The target is an acetyltransferase from Bacteroidota. The site in question combines helices, strands and loops, with hydrophobic side chains lying among polar and charged ones.

Target sequence: MLQTDRIYLRAPEPSDLDFLYLFENDTALWPVSLSVTPFSREALRQYLENATLDIYAARQLRLMICLQEEDTVMGSIDLFDFEPLHQRAGIGIALTPKYQGKGYGQEALKLLETYCTQVLQLHQLYCTVTQSNAGSLHLFRQAGYQEIGIRKEWLKTPSGWQDVVEFQKLLFQTR

The starting design is a helical minibinder of 65 residues: NLLDFGESGEDRYYRERIERLYEHVRRYPNDGAVLRGAIEIYLPGRPAELRRKASAYIDRLLAAQ

Computed backbone of the complex, before any changes:
């Protein structure tokens, strides 16, 4: 279910600490992050101990995107703002630069969308992408997400206000 | 066998994760699908015997409802 010939998705593990320490603190990978303070190693260690908690309690799910051949962690794909009563969640994805532009993001999106329909019984996914993030804009457009609008000056950043594009995809197994 | 040779530390670690997940999802109608999906999320690349133990444990949890 959560694998292709090239990649698989899995829950974070304690061995991911070093990767996540660098990954979470790289503001270039997470332009929409609300964190203005770097995560400490201890905070990440505690997060990893709780990362296996279910999405129904946490209202979020993080999966590591891994190469099959080398078991190398390439990035993460996340659900957030999970609302089971309304059968929806936000979705986000980031890959380290080495693995961008190689189709891995599309494979990871497809895997998680299948999980969302077959396991979580979600009706839709949505995401918010800064207009400056050409890679993510391309990714979600290619994945069949519909642009539903632009929120002007939605994020206050050190370089000024940033617009965001809102995306939505309705998930239908029987359609 | 009558002897409990002890759950390995690895077996216990994953069983506790499954139990924690069960306590949170058991009230939802898709609880079985979520628990079985957990094997795919939590146990990728683990020995087939551990995956079978986890699956059997999940079957027992769902049957006790």
């Amino acid at each position: 279910m959560l694998q292709t010939d090239r990649i698989y998705l899995r829950a974070p593990e304690p061995s991911d600490l070093d990767f996540l320490y660098l990954f979470e603190n790289d503001t270039a990978l997470w332009p929409v992050s609300l964190s203005v303070t770097p995560f400490s190693r201890e905070a990440l260690r505690q997060y990893l101990e709780n990362a296996t908690l279910d999405i129904y309690a946490a209202r979020q799910l993080r999966l590591m995107i891994c190469l099959q051949e080398e078991d190398t962690v390439m990035g993460s794909i996340d659900l957030f703002d999970f609302e089971p009563l309304h059968q929806r969640a936000g979705i986000g994805i980031a890959l380290t630069p080495k693995y961008q532009g190689k189709g891995y993001g599309q494979e990871a999106l497809k895997l998680l969308e299948t999980y969302c329909t077959q396991v979580l019984q979600l009706h839709q996914l949505y995401c918010t992408v800064t207009q400056s993030n050409a890679g993510s804009l391309h990714l979600f457009r290619q994945a069949g997400y519909q642009e539903i609008g632009i929120r002007k000056e939605w994020l206050k950043t050190p370089s000024g206000w940033q617009d965001v594009v809102e995306f939505q995809k309705l998930l239908f197994q029987t359609r | 066998n009558l002897l409990d040779f002890g759950e390995s530390g690895e077996d216990r670690y994953y069983r506790e994760r499954i139990e924690r997940l069960y306590e949170h999802v058991r009230r939802y109608p898709n609880d079985g699908a979520v628990l079985r999906g957990a094997i795919e999320i939590y146990l990728p690349g683990r020995p087939a015997e551990l995956r079978r133990k986890a699956s059997a444990y999940i079957d027992r949890l769902l049957a006790a409802q």

All structures and outcomes here are computed, and none has been confirmed by experiment. Each mutant is made from the best design so far, called the working design, and compared with it.

Mutant 1. Binder R20, in helix 1, rests against target L53, while G45, in the loop after helix 2, has no stable contact. Would R20Q with G45R make the binder better?

Result: Probably, yes, and by a large predicted margin. Q20 has no steady partner, but R45 lies against target Y8 and hydrogen-bonds to target Q68. Binder R17 takes over the contact with L53, amid other shifts in packing. The new reach of the loop may explain the gain, though the two mutations are not separated. Both are carried forward.

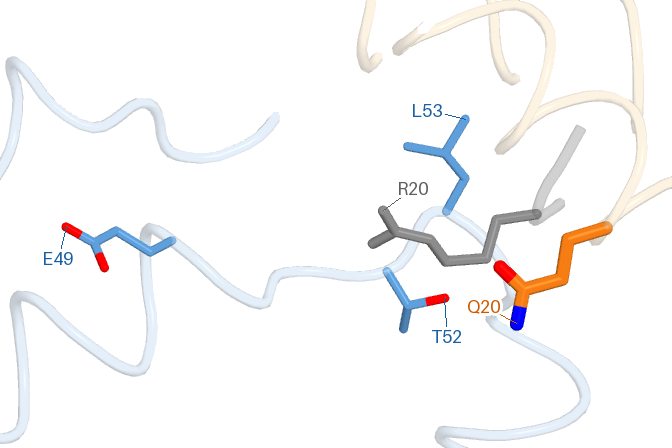
R20Q, with the old side chain in gray, the new one in orange, and target E49, T52 and L53 in blue. Here and below, any dashes link polar atoms that lie close in one sampled model; the text goes by what most predictions agree on, which may be fewer bonds.

Mutant 2. Binder H24, in helix 1, hydrogen-bonds to target D54 and packs against D54, Y56 and A57. Is H24S a gain-of-affinity substitution?

Result: Yes, predicted affinity improves. S24 keeps the hydrogen bond and gives up the packing. Binder Y28 now meets target P84, binder P44 meets target R10, and binder Y42 bonds to the backbone of target T52, although binder I41 leaves target L2. A smaller polar residue may let its neighbors settle while still satisfying the aspartate. H24S joins the working design.

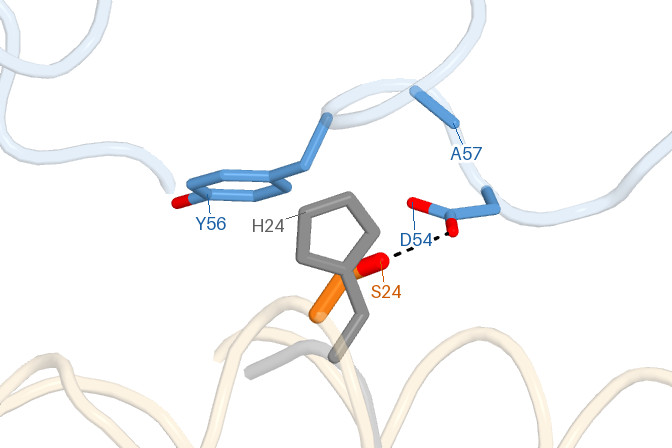
H24S beside target D54, Y56 and A57.

Mutant 3. Binder P44, in the loop after helix 2, touches target R10. Where does P44L land relative to the working design?

Result: Above it, in the prediction. L44 packs against target Y8, and binder I41 regains target L2. Leucine plausibly offers the aromatic ring more hydrophobic surface, and removing proline may also relax the loop. P44L is kept.

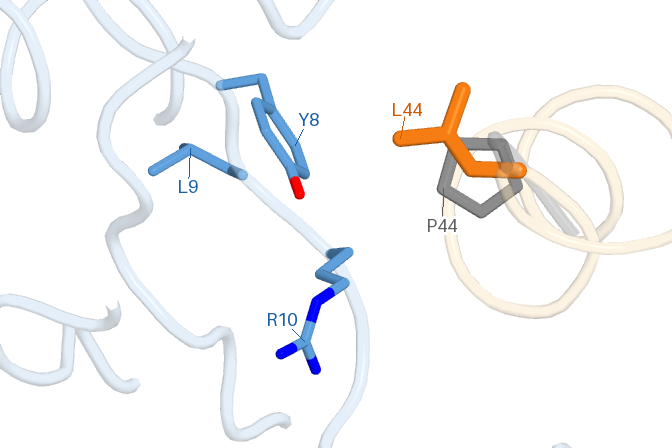
P44L beside target Y8, L9 and R10.

Mutant 4. Binder I18, in helix 1, only grazes target L53, and binder V34, in helix 2, sits against target Y56. For binding, is I18M with V34E an upgrade or a downgrade?

Result: A large predicted downgrade, and neither mutation is kept. No reliable binding arrangement emerges. Placing a carboxylate where valine covered an aromatic ring is a likely cost, but I18M could contribute too.

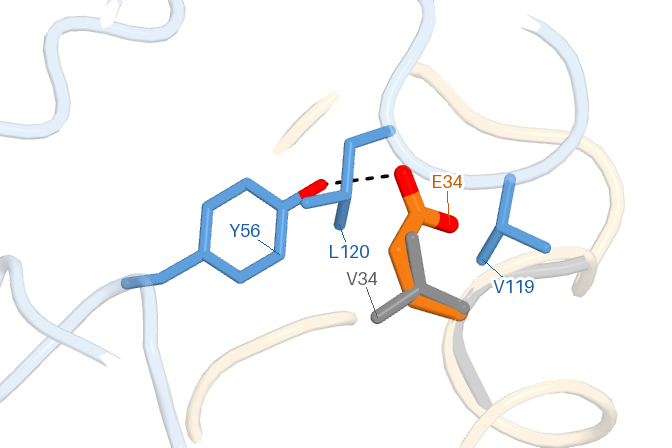
V34E with target Y56, V119 and L120.

Mutant 5. In the working design, the binder's loop residue R45 now lies against target R10 and E13, forming a salt bridge with E13 despite the like charge of R10 nearby. How does R45V affect the binder?

Result: It probably underperforms the working design by far, and R45 stays. V45 finds no lasting contact, and the binder sits differently on the target. The arginine's length and charge pairing seem to help position the binder, outweighing any repulsion from R10.

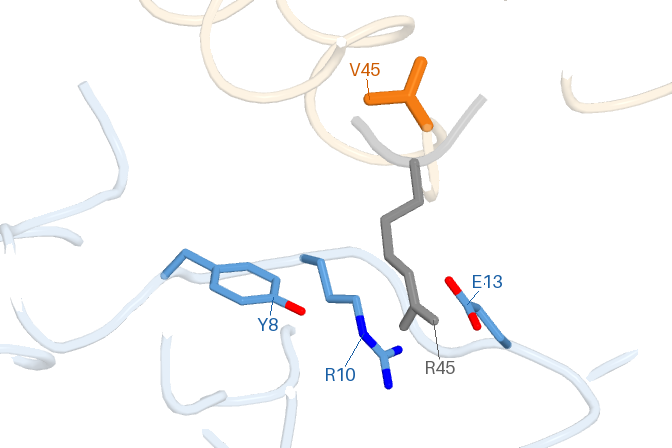
R45V with target Y8, R10 and E13.

Mutant 6. Binder R17, in helix 1, hydrogen-bonds to the backbone of target A51 and leans on target L53. Would R17A make the binder better?

Result: Probably not; it looks far worse and is dropped. The mutant cannot be placed on the target with confidence. Arginine supplies both a hydrogen-bonding tip and a long stem for packing, and alanine is presumably too short for either job.

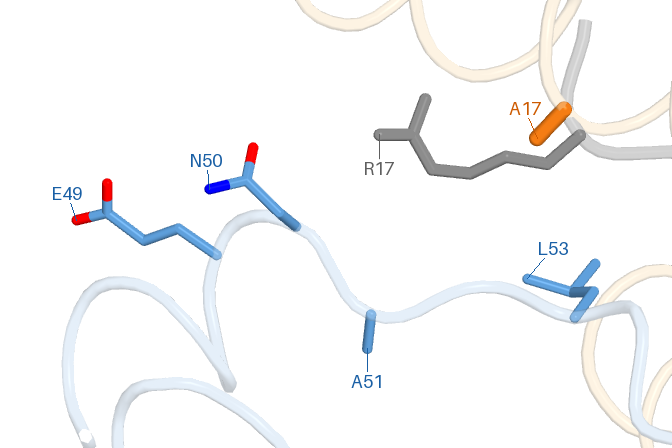
R17A laid onto the earlier design's pose, with target E49, N50, A51 and L53.

Mutant 7. Binder Y28, in the loop between helices 1 and 2, packs against target Y56 and P84. Is Y28R a gain-of-affinity substitution?

Result: No, it reduces predicted affinity, so Y28 remains. R28 still touches Y56 but loses P84. A flat aromatic ring probably spans these two cyclic side chains better than a flexible, charged chain does.

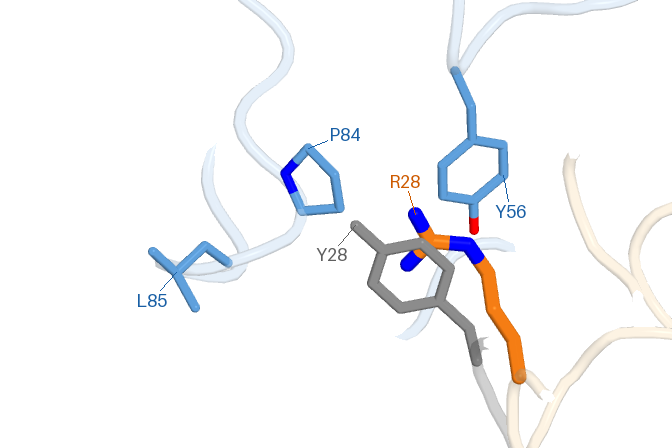
Y28R near target Y56, P84 and L85.

Mutant 8. Binder S24 hydrogen-bonds to target D54, whereas binder L50, in helix 3, has no regular contact with the target. Where does S24A with L50V land relative to the working design?

Result: Far below it in the prediction, with no dependable model of the complex, and the pair is discarded. Alanine lacks the hydroxyl that bonds to D54, which is one plausible cause. Valine also suits helices less well than leucine and could disturb the binder's fold, so the blame cannot be assigned.

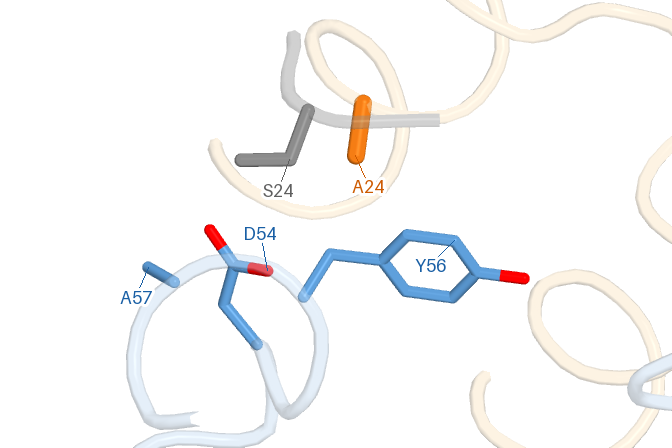
S24A laid onto the earlier design's pose, with target D54, Y56 and A57.

Mutant 9. Binder Y42, in helix 2, contacts target A11 and L53. For binding, is Y42L an upgrade or a downgrade?

Result: A steep predicted downgrade, so Y42 is retained. L42 holds L53 but misses A11. The losses spread, as binder R17, A33 and I41 part from target L53, V119 and L61, respectively. Tyrosine's size may be needed to bridge two target loops and keep the surrounding interface seated.

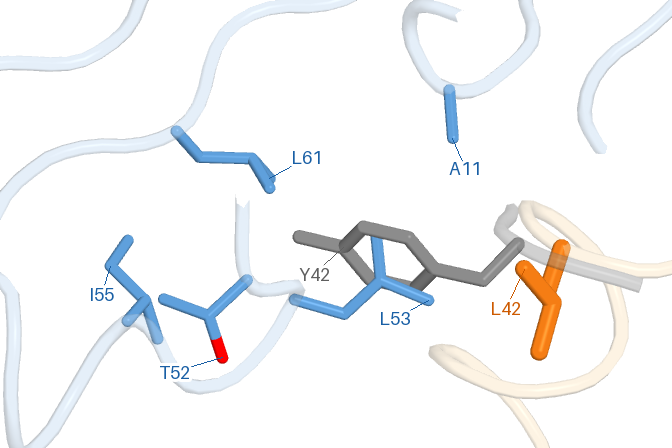
Y42L among target A11, T52, L53, I55 and L61.

Mutant 10. Binder I41, in helix 2, nestles among target L2, A11, L61, L63 and Y115, and its backbone hydrogen-bonds to that of A11. How does I41F compare with the working design?

Result: It probably falls far short and is not adopted. The prediction yields no trustworthy bound structure. Phenylalanine is also hydrophobic, but its broad, rigid ring may overfill the pocket and pull the backbone hydrogen bond apart.

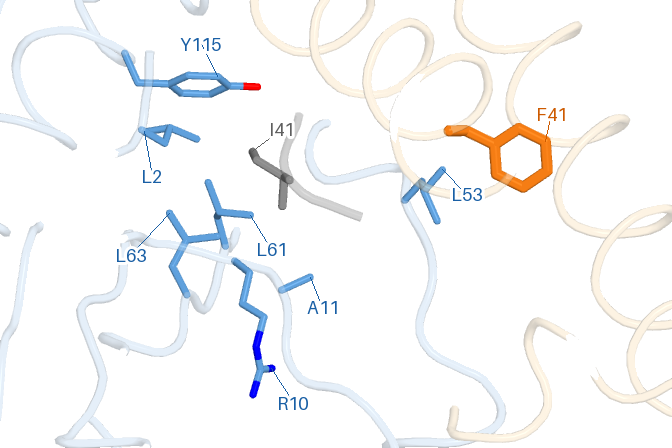
I41F laid onto the earlier design's pose, with target residues including L2, A11, L61, L63 and Y115.

Mutant 11. Binder P29, in the loop before helix 2, brushes target Q121, and binder A38, within that helix, lightly touches target L53 and Y115. Would P29D with A38G make the binder better?

Result: Probably not; it looks much worse, has no convincing placement and is set aside. Such faint contacts do not explain the drop. Proline stiffens loops and alanine favors helices far more than glycine does, so either mutation might loosen the binder's own structure.

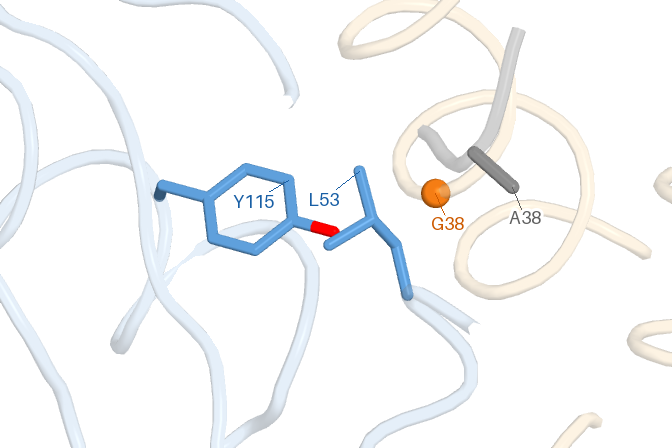
A38G next to target L53 and Y115.

Mutant 12. The binder's own L2, in its N-terminal loop, makes no steady contact, and binder Q20 just skims target T52 and D54. Does L2A with Q20R bring a gain in affinity?

Result: No, predicted affinity falls, and neither is kept. Binder A2 likewise has no partner, R20 only grazes D54, and binder L21 gains a contact with target L53. These contacts offer no clear cause. The outcome is consistent with mutant 1 in favoring glutamine at position 20, but both comparisons include a second mutation.

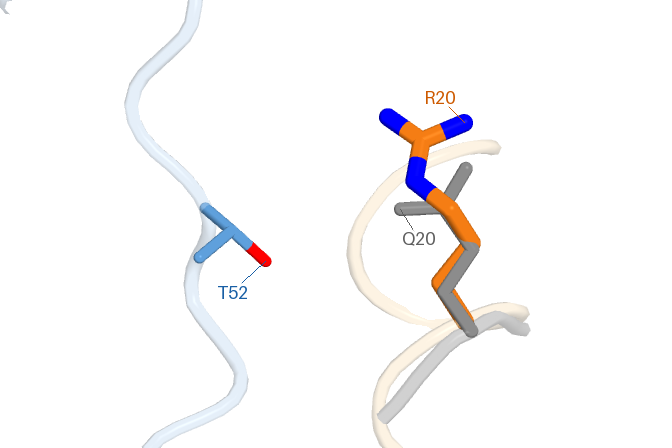
Q20R next to target T52.

Mutant 13. Binder R17 bonds to the backbone of target A51, binder Y42 touches target A11, and both pack against target L53. Where does R17E with Y42L land relative to the working design?

Result: Far below it, as computed, and the working design stands. No credible binding mode is found. Glutamate cannot donate a hydrogen bond to a backbone carbonyl as arginine can, but Y42L is already very costly alone, so the share due to R17E is unknown.

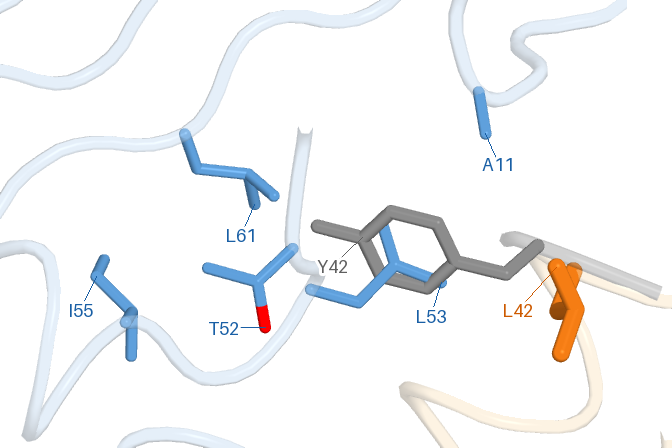
The Y42L mutation of this pair, with target A11, T52, L53, I55 and L61.

Mutant 14. Binder N30, in the loop before helix 2, hydrogen-bonds to target Y56 and the backbone of target V119, and rests on target Q121. For binding, is N30F an upgrade or a downgrade?

Result: A large downgrade is predicted, and N30 stays. The binder's position on the target becomes uncertain. A phenyl ring cannot replace the amide's hydrogen bonds, and it probably crowds a spot suited to a compact polar group.

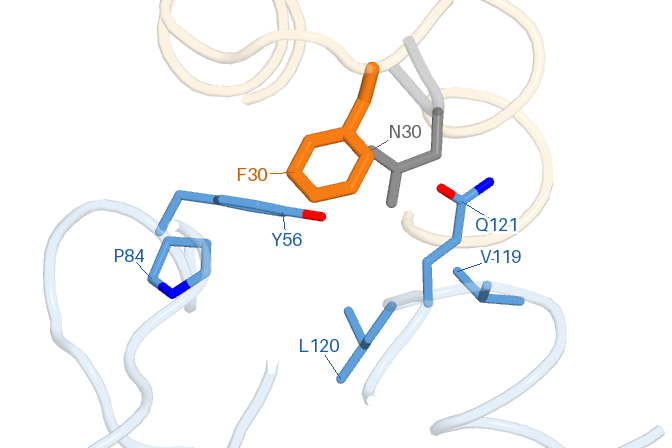
N30F among target Y56, P84, V119, L120 and Q121.

Mutant 15. Binder Y42 spans target A11 and L53 from helix 2. How does Y42I affect the binder?

Result: It probably underperforms the working design by a wide margin and is rejected. Like leucine, I42 keeps only L53, and binder A33 and I41 again lose target V119 and L61. New contacts from binder R17 to the backbone of target E49 and from binder L44 to target Q3 do not compensate. Both aliphatic replacements suggest that hydrophobicity without the ring's reach is not enough.

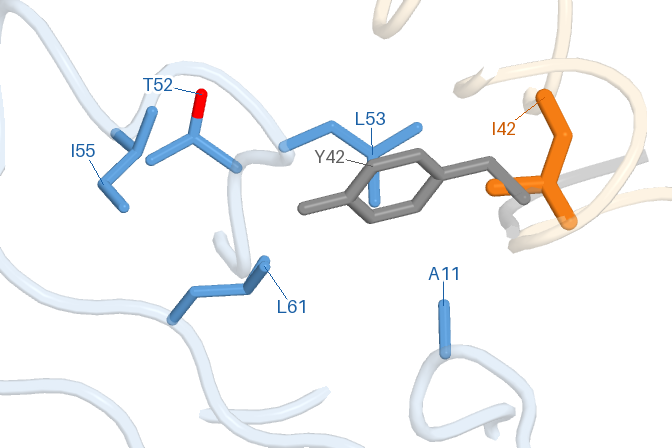
Y42I among target A11, T52, L53, I55 and L61.

Mutant 16. Binder L21, in helix 1, lies against target D54, and the binder's loop residue L44 against target Y8. Would L21F with L44Y make the binder better?

Result: Probably not; it looks far worse, and both leucines remain. Yet F21 adds target L53, Y44 adds packing and a hydrogen bond with target Q3, and binder R46 forms a salt bridge with target E13. The contacts do not account for the loss, although strain from either larger ring is possible.

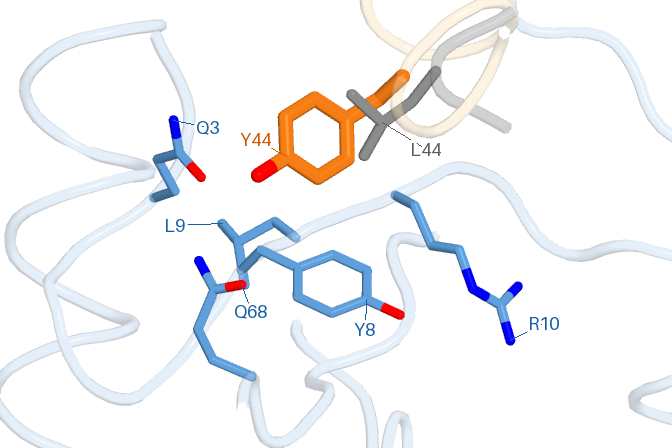
L44Y with target Q3, Y8, L9, R10 and Q68.

Mutant 17. Binder G37, in helix 2, makes only glancing contact with target Y115. Is G37D a gain-of-affinity substitution?

Result: No, predicted affinity drops sharply, and G37 is retained. The complex cannot be modelled with any assurance. Glycine may allow the helix to approach the target closely, whereas aspartate would push bulk and charge into a tight, largely hydrophobic space.

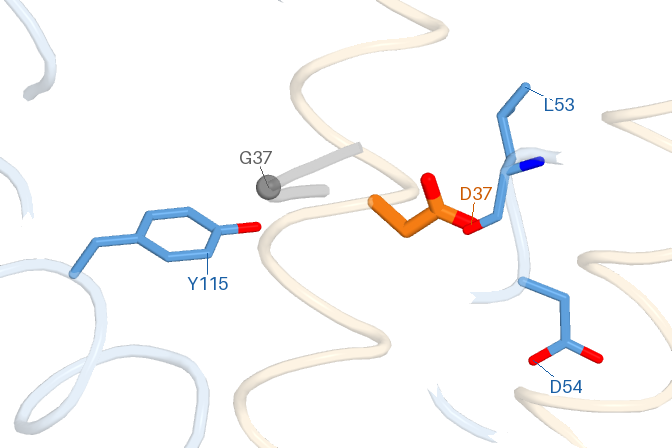
G37D laid onto the earlier design's pose, with target L53, D54 and Y115.

The best design of the series is mutant 3, which carries R20Q, H24S, P44L and G45R. It is predicted to bind far better than the start, and its interface is modelled with confidence.

Final sequence: NLLDFGESGEDRYYRERIEQLYESVRRYPNDGAVLRGAIEIYLLRRPAELRRKASAYIDRLLAAQ

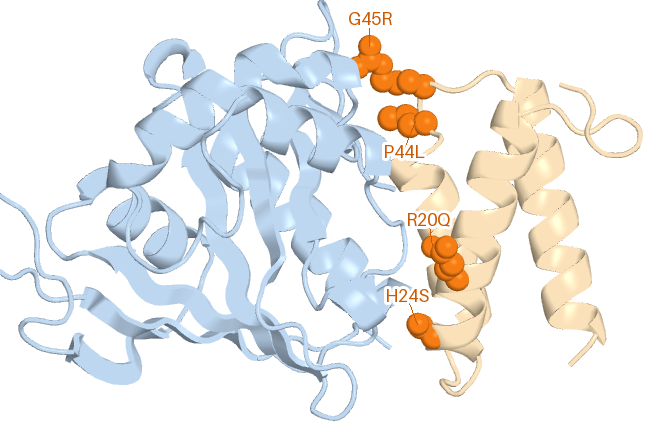
The whole final complex, with the target in pale blue, the binder in pale orange and the side chains that differ from the start as orange spheres.

Against this target, the predictions favor a closely fitted hydrophobic center on binder helix 2. I41 fills the pocket formed by target L2, A11, L61, L63 and Y115, while the ring of binder Y42 bridges target A11 and L53. A second cluster surrounds target Y56, with binder V25, Y28 and V34 providing packing and N30 providing hydrogen bonds.

Along binder helix 1, the predictions favor a long hydrogen-bond donor, R17, for the backbone of target A51, and a small polar residue, S24, for target D54. In the loop after helix 2, they favor leucine at 44 against target Y8 and arginine at 45 within reach of target E13.

The changes they disfavor in the binder are a bulky ring at 30 or 41, a smaller aliphatic residue at 42, a short side chain at 17 or 45, arginine at 28 and aspartate in place of G37. With less certainty, because the mutations come in pairs, they also argue against a charge at 34, losing the hydroxyl at 24, loosening the backbone at 29 and 38, and enlarging 21 and 44 together.